The target is a bacterial transcriptional regulator of the ArsR family.

Target sequence: MNRLIVLKALSNKNRLQILEWLKEPSKHFTSSHCDVSTDGVCVGLIEQKIGLSQSTVSQYLLQLQQAGLIIMERRGQWTYYKLNKPFISDFMDQLKNAL

Starting nanobody (VHH), numbered sequentially along the chain: QVQLVESGGGLVQPGGRLRLSCAASGFTGIPFAMQWYRQSPGTERELVAAIIISTGKTDYGDSVKGRFTISRDNAKTTVYLEMNSLKPEDTATYYCSAIHQNVLYWGRGTQVTVSS

Structure prediction before any mutation:
């Protein structure tokens, strides 16, 4: 049930908050130690902003990634996360058609 | 060894046409999606077009809607960008990207220059 995995990943206020920030990363993040772009954020900025332990944030990001909601990109030594917009759009269409 | 190879860039006059190609190789299976981004010096990369490879579902950036078309070959992992009615503002390096197993991959880019 691919839909159930996605819905479970969305059923957490902190994971939802991360997704909401990733819709407009430059609106929510500013940093001198890693680049912020309109389409992605390095993991350290997410940890700083959400105020949870590194292990908790890493688990949340893994859950979101395994559900297909976010994708990972390496830029030099930094790891960036961004919305998987094609997947999200397709999932929303599938959900509309199923309900 | 994952590889995305762009081709088809070049110099073209305003109002002209170009077709870009992106050949994907080295993936285990077919990518979930392939995309075109572009970047001019001093700007951020912007999404130009995206296609979900299995379904053919497309999406486009607002500045290129109606002028550009993304497509895929039926049996392969090659995507194309047909660019019509080109403007000087379309001058950029065009990058192919792929989403496979929830990881984003990039090609090296191909230059498109629109100038008289």
């Amino acid at each position: 049930m691919n839909r159930l995995i996605v819905l479970k990943a969305l059923s957490n206020k902190n994971r939802l908050q991360i997704l909401e920030w990733l819709k407009e990363p430059s609106k929510h993040f500013t940093s001198s130690h890693c680049d912020v772009s309109t389409d992605g954020v390095c993991v350290g900025l997410i940890e700083q902003k959400i105020g949870l332990s590194q292990s908790t944030v890493s688990q949340y990001l893994l859950q979101l990634q395994q559900a297909g909601l976010i994708i990972m990109e390496r830029r030099g030594q930094w790891t960036y996360y961004k919305l998987n917009k094609p997947f999200i759009s397709d999932f929303m269409d599938q959900l509309k058609n199923a309900l | 060894q994952v590889q995305l190879v762009e081709s088809g860039g070049g110099l073209v006059q305003p109002g002209g046409r170009l077709r870009l190609s992106c050949a994907a190789s080295g993936f285990t299976g077919i990518p979930f999606a392939m995309q075109w981004y572009r970047q001019s010096p001093g700007t951020e990369r912007e999404l130009v077009a995206a296609i979900i490879i299995s379904t053919g579902k497309t999406d486009y950036g607002d500045s290129v809607k109606g002028r550009f078309t993304i497509s895929r070959d039926n049996a392969k992992t090659t995507v194309y960008l047909e660019m019509n009615s080109l403007k000087p503002e379309d001058t950029a390096t065009y990058y192919c990207s792929a989403i496979h197993q929830n990881v984003l991959y990039w090609g090296r880019g191909t230059q498109v220059t629109v100038s008289s």

All structures and binding outcomes described here come from computation, and none has been measured.

The first candidate carries I99E, in the nanobody's CDR3, and by the score it is far inferior to the starting design. The isoleucine rests against I71, N84 and P86 of the target, whereas the glutamate variant cannot be placed on the target with confidence. I71 and P86 offer nonpolar surface, so a carboxylate here would probably give up its water with no positive charge to compensate.

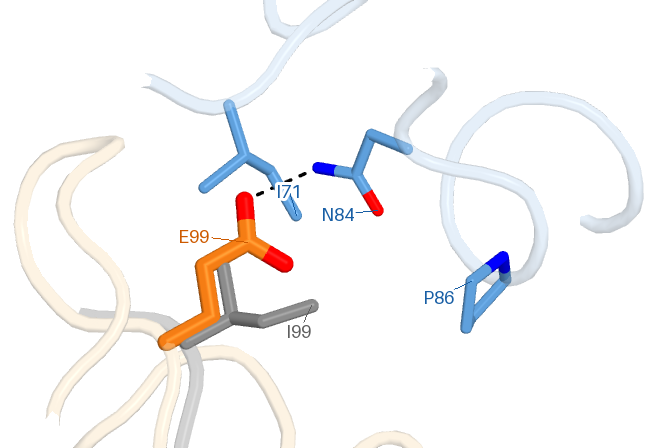
I99E beside target residues I71, N84 and P86, with the old side chain in gray, the new one in orange and the target's residues in blue. Dashes in these pictures mark polar contacts in a single prediction; the text goes by what most predictions agree on, which may be fewer bonds.

I99H, at the same position, is also far inferior to the start. No reliable binding mode emerges to show what becomes of the contacts with the target's I71, N84 and P86. Histidine is mostly neutral, so charge alone is unlikely to be the issue; a flat, polar ring seems a poor substitute for a branched hydrocarbon.

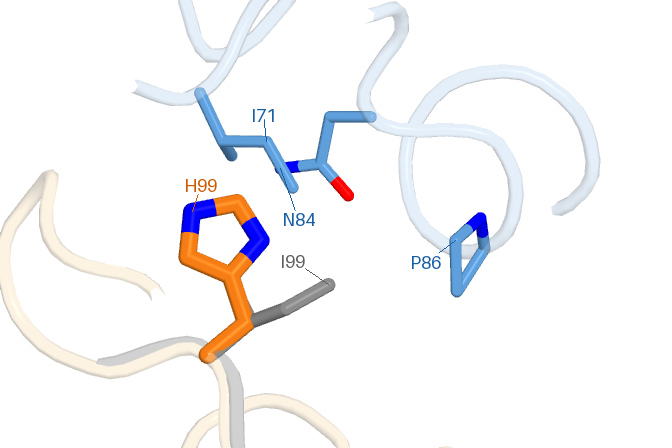
I99H laid onto the earlier design's pose, with target residues I71, N84 and P86.

In CDR2, K57Y gives a candidate that scores as inferior to the starting design. The lysine donates a hydrogen bond to the target's S89 and forms a salt bridge with D93, one helical turn further along. Tyrosine can make hydrogen bonds but has no positive charge to pair with an aspartate. That is a plausible cause, although the variant's placement is too uncertain to confirm it.

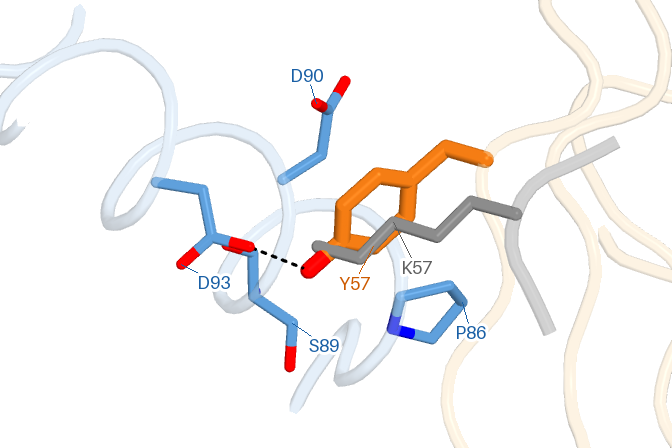
K57Y with the target's P86, S89, D90 and D93.

Back in CDR3, L104H is far inferior by the score. The leucine lies against the target's I71, E73 and K82, while its backbone hydrogen-bonds to the backbone of M72, in a target strand. Glutamate and lysine have methylene groups behind their charged tips, and with I71 these can make a good bed for leucine. The histidine variant yields no trustworthy complex, perhaps because its polar ring fits that bed badly.

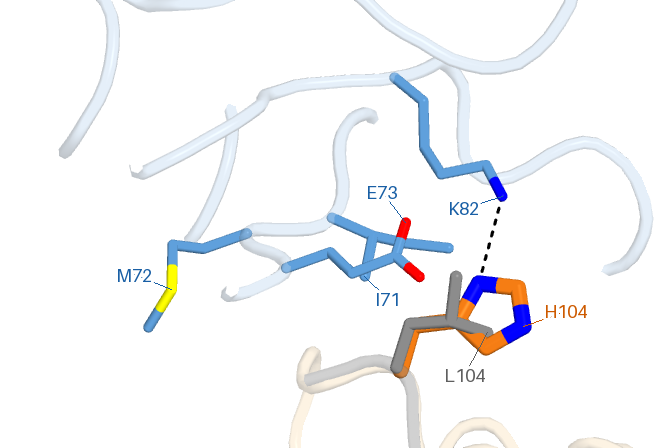
L104H among target residues I71, M72, E73 and K82.

The CDR2 mutation I52S proves far inferior to the start as well. The binder's I52 leans on P86 and D90 in the target helix, and with serine the model settles on no convincing arrangement. A small hydroxyl side chain would presumably leave uncovered the part of the proline ring that isoleucine shields from water.

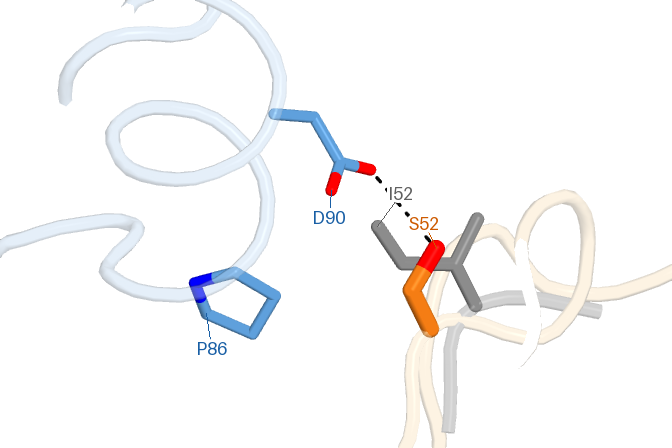
I52S next to P86 and D90 of the target.

With I52L the candidate is inferior by the score, though the drop is smaller than with serine. Leucine keeps the contact with the target's D90 but loses the one with P86. Since leucine and isoleucine match in size and are similarly hydrophobic, this points to shape: branching close to the backbone appears to put carbon where the proline can meet it.

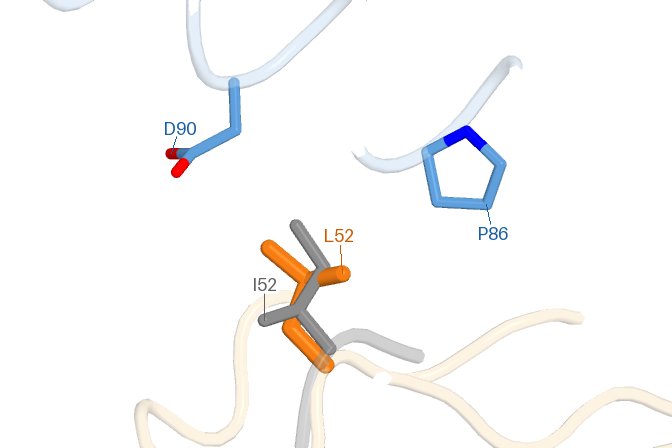
I52L with target residues P86 and D90.

F32V, in CDR1, is far inferior to the starting design. The phenylalanine sits against the target's P86 and F87, both natural partners for an aromatic ring. The valine variant has no dependable position on the target. Valine is still hydrophobic, so what is missing is probably the reach and broad face of the ring.

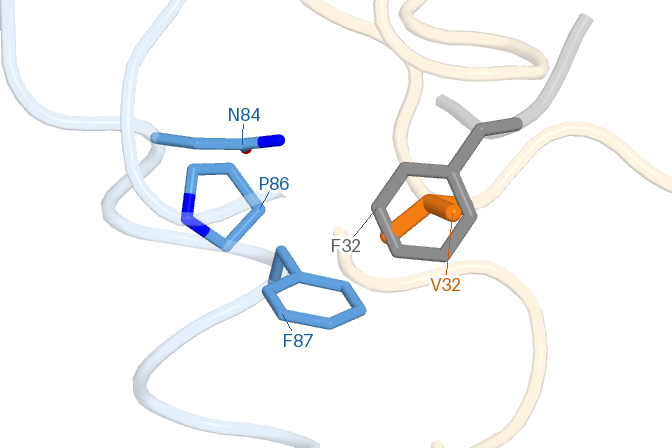
F32V near the target's N84, P86 and F87.

The CDR3 mutation N102S comes out about level with the start by the score. Like asparagine, serine touches the target's Q65, hydrogen-bonds to it through its own backbone, and bonds to the Q65 backbone too. The main-chain hydrogen bond with the target's M72 also survives, although elsewhere the binder's I52 slips off P86. Much of this position's work is done by backbone, which may explain the tolerance. The mutation is not kept.

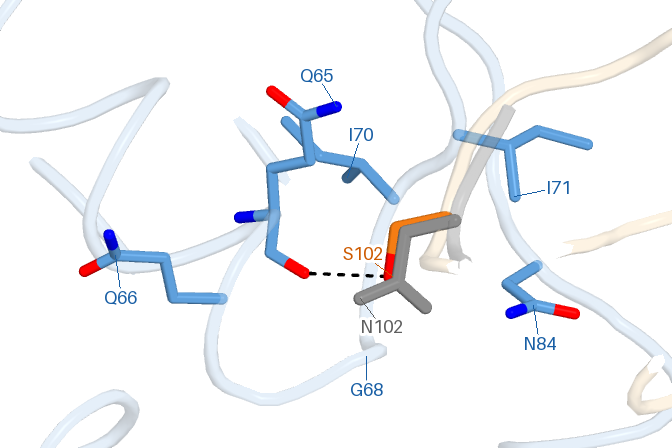
N102S with target residues Q65, Q66, G68, I70, I71 and N84.

I99M scores as far inferior to the starting design. Isoleucine's packing on the target's I71, N84 and P86 gives way to a complex that cannot be modelled with any assurance. Methionine is nonpolar, so hydrophobicity is evidently not enough here. The site seems to prefer a compact, branched side chain to a longer, flexible one.

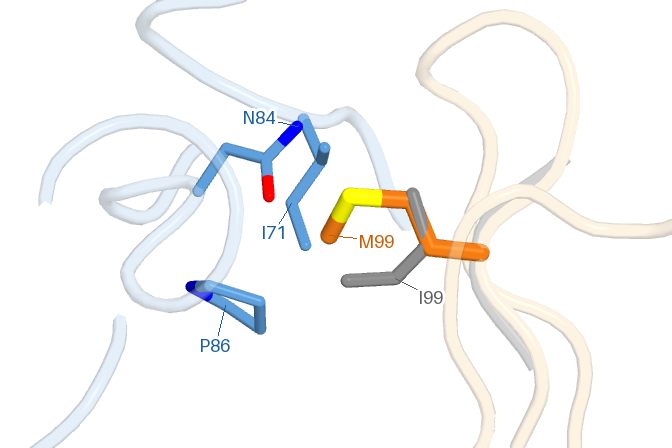
I99M superimposed on the earlier design's pose, beside the target's I71, N84 and P86.

Returning to CDR1, F32T is far inferior by the score. The ring that covers the target's P86 and F87 is gone, and the binder's position becomes uncertain. Threonine has roughly valine's shape with a hydroxyl in place of a methyl. That both fare so poorly suggests the loss of the ring matters more than the polarity of its replacement.

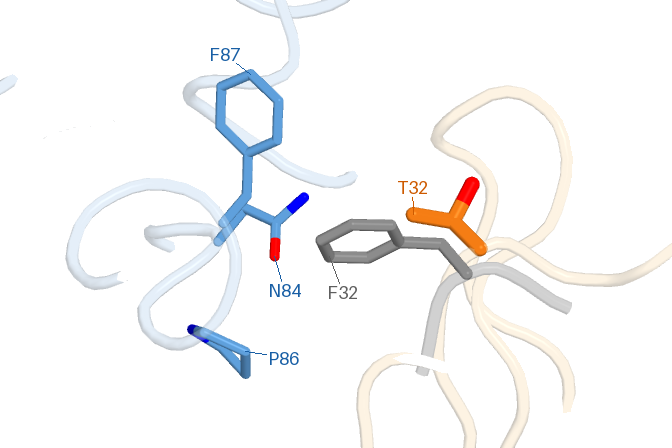
F32T alongside target residues N84, P86 and F87.

The I99Y candidate is likewise far inferior to the start. It gives no credible complex to compare with isoleucine's fit against the target's I71, N84 and P86, though tyrosine may simply be too bulky. With glutamate, histidine, methionine and tyrosine all doing badly, the common thread seems to be that each is longer than isoleucine and lacks its branch at the beta carbon.

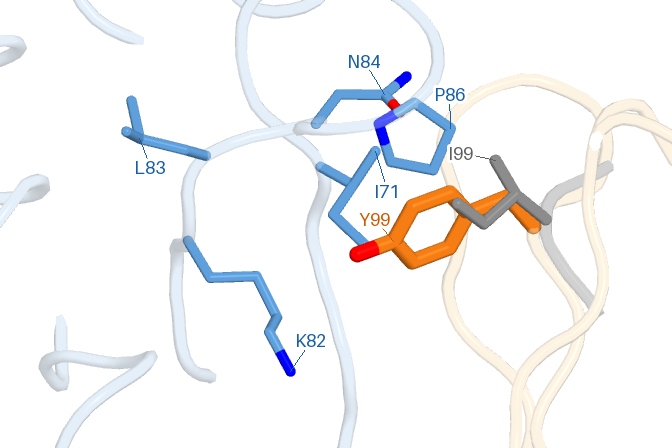
I99Y with the target's I71, K82, L83, N84 and P86.

By the score, L104P is far inferior to the starting design. Leucine supplies both side-chain packing on the target's I71, E73 and K82 and a backbone hydrogen bond with M72. Proline threatens both, being short, lacking an amide hydrogen and restricting the loop's conformation. No well-defined complex is predicted, so these effects cannot be separated.

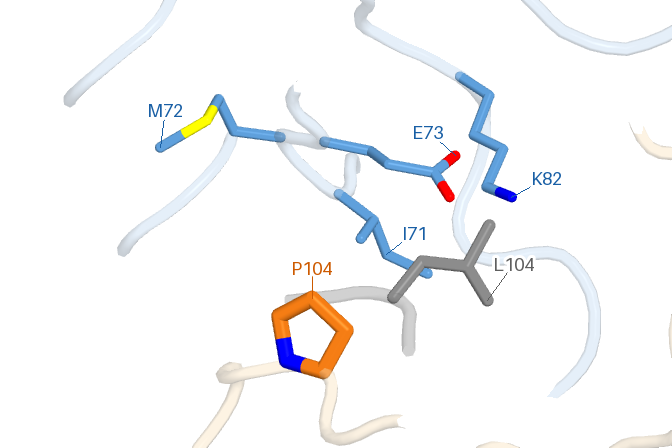
L104P beside target residues I71, M72, E73 and K82.

One residue earlier in CDR3, V103Y is superior to the start by the score. Valine only grazes the target's Q65 and M72, whereas tyrosine settles against M72 and R74. Methionine's thioether and arginine's flat guanidinium both associate well with aromatic rings, so the added packing is a likely source of the gain. Elsewhere, the binder's E44 picks up the target's T38 and its K57 picks up D90, while its N102 loses the hydrogen bond to the Q65 backbone. This candidate becomes the best design so far, and Y103 is carried forward.

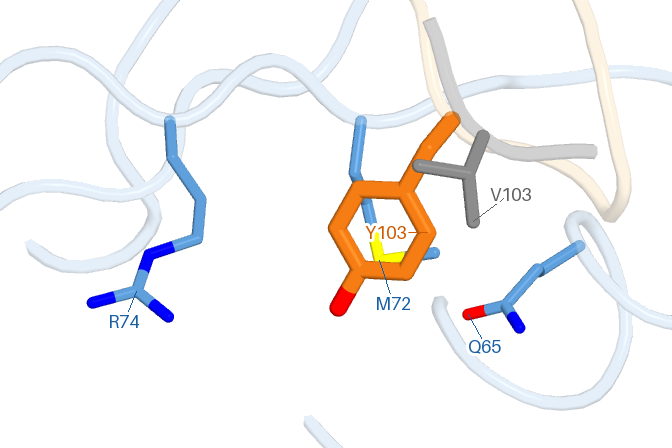
V103Y with Q65, M72 and R74 of the target.

On that background, Y103R is far inferior to the best design so far. The tyrosine that lies on the target's M72 and R74 is removed, and the arginine variant finds no secure placement. Arginine has the length to reach this surface, but it lacks the aromatic ring and would bring a positive charge close to R74, which probably repels it.

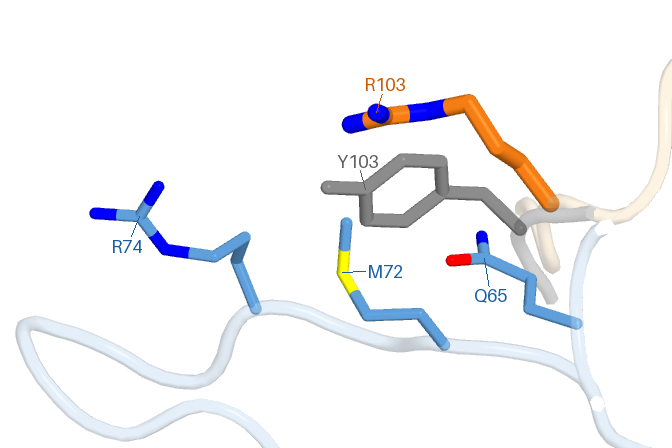
Y103R near target residues Q65, M72 and R74.

K57Y, now made in the Y103 design, is far inferior to that design by the score. Here the lysine lies against the target's D90 and forms salt bridges with both D90 and D93; with tyrosine, the predicted complex is again unreliable. The mutation does poorly in both backgrounds, which strengthens the inference that this acidic face of the helix calls for a positive charge.

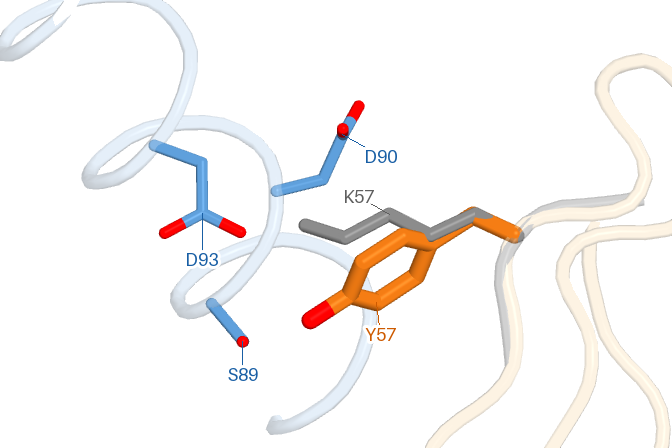
K57Y laid onto the earlier design's pose, with the target's S89, D90 and D93.

The score places Y103W as superior to the best design so far. Tryptophan retains tyrosine's contacts with the target's M72 and R74 and extends to E73 and T79, while the binder's Q35, in CDR1, comes into contact with the target's P86. The larger indole appears to spread across more of the strand surface than a single ring can. W103 is kept, and this is now the best design so far.

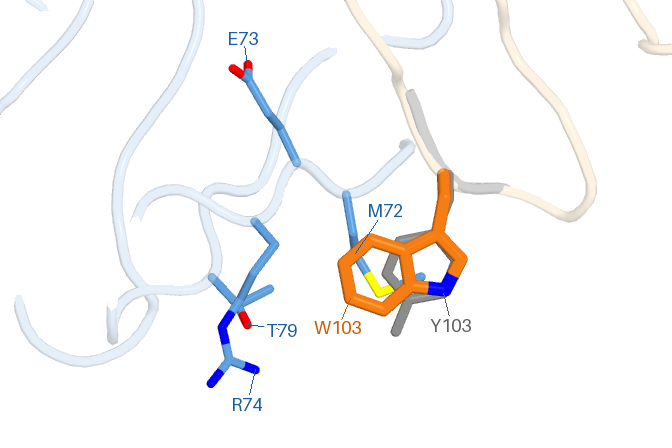
Y103W against target residues M72, E73, R74 and T79.

W103F is inferior by the score to the tryptophan design. Phenylalanine still rests on the target's M72 and R74 but no longer reaches E73 or T79, leaving the same footprint as tyrosine. This fits the idea that a six-membered ring covers the middle of the patch and the fused rings of tryptophan cover its edges too.

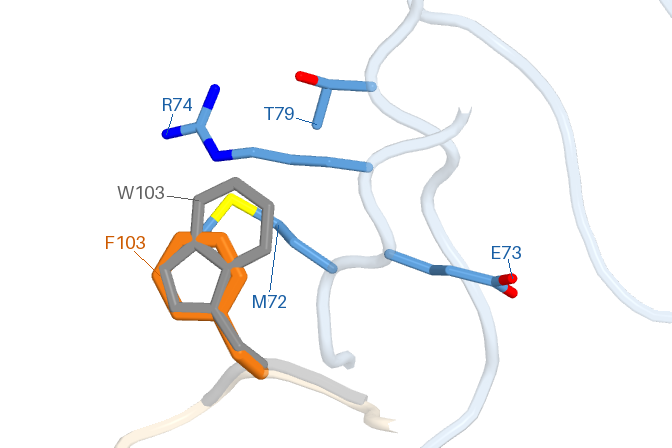
W103F with the target's M72, E73, R74 and T79.

With W103M, the candidate is far inferior to the best design so far. Methionine holds on to the target's M72 alone, giving up E73, R74 and T79. The binder also loses the packing of Q35 on the target's P86 and of K57 on D93, although its N102 regains the hydrogen bond to the Q65 backbone. A thin, flexible chain apparently cannot stand in for a broad, rigid plane.

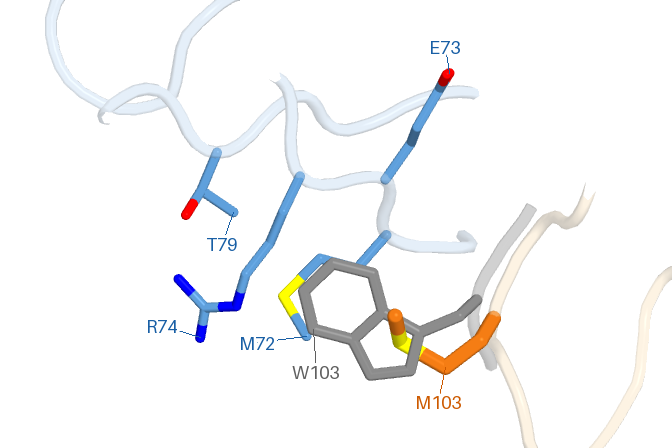
W103M beside M72, E73, R74 and T79 of the target.

W103I, too, scores as far inferior to the tryptophan design. Isoleucine touches only the target's M72, leaving E73, R74 and T79 without this partner. The binder's I99 recovers its contact with the target's N84, and its N102 the bond to the Q65 backbone, but these do not make up the difference. As with methionine and the original valine, a nonpolar side chain without a ring seems to cover too little of this surface.

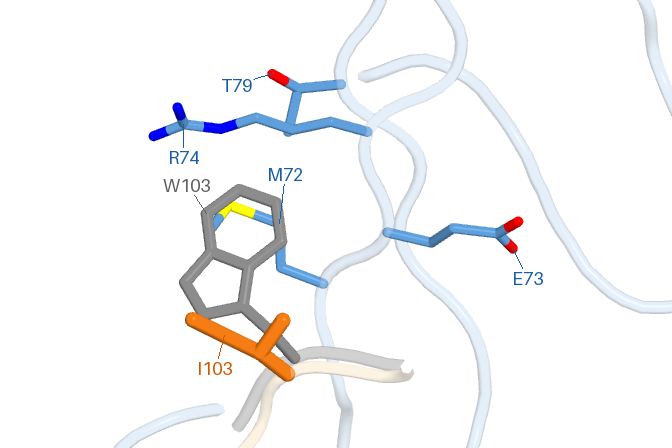
W103I with target residues M72, E73, R74 and T79.

The best design overall is therefore the starting nanobody with the single mutation V103W, reached by way of tyrosine. It is far superior to the start by the score, and its interface is predicted with moderate confidence.

Final sequence: QVQLVESGGGLVQPGGRLRLSCAASGFTGIPFAMQWYRQSPGTERELVAAIIISTGKTDYGDSVKGRFTISRDNAKTTVYLEMNSLKPEDTATYYCSAIHQNWLYWGRGTQVTVSS

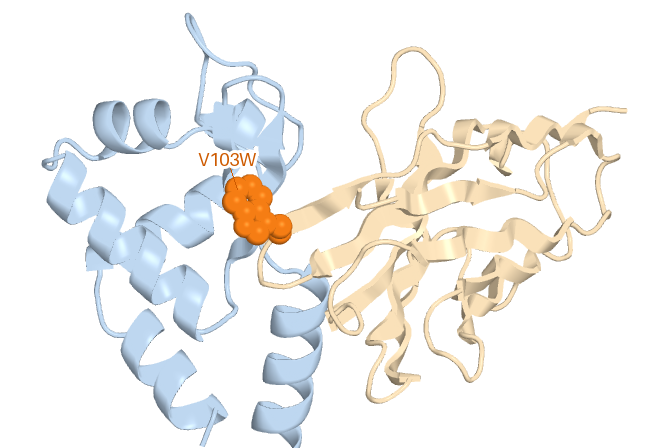
The whole final complex, with the target in pale blue, the binder in pale orange and the side chain changed by V103W as orange spheres.

The predictions favor a binder that engages both the target's strand around I71 to R74 and its helix from P86 to D93. On the strand, CDR3 does most of the work. Binder position 103 wants a large aromatic side chain over the target's M72, E73, R74 and T79, with tryptophan ahead of tyrosine and phenylalanine; aliphatic side chains and arginine are to be avoided. Position 104 favors leucine over histidine or proline, pairing nonpolar packing with a backbone hydrogen bond to the target's M72. Position 102 also bonds to that backbone and accepts either asparagine or serine. Position 99, between the target's I71 and P86, favors compact, branched isoleucine over every longer replacement tried, whether charged, aromatic or nonpolar.

On the helix, predicted binding rests on surrounding the target's P86 with nonpolar side chains of suitable shape. That means phenylalanine at binder position 32, where small side chains do badly, and isoleucine at 52, where even leucine falls short. Position 57 favors a positively charged lysine over tyrosine, facing the target's D90 and D93. The final model also has the binder's A33 and Q35 against the target's P86, its E44 against T38, and hydrogen bonds from its D59 to S89 and its W106 to E73, but no mutation tests their importance. Overall, the predictions favor preserving the close-fitting hydrophobic side chains, the backbone pairing and the salt bridge, while laying a broad aromatic face on the strand.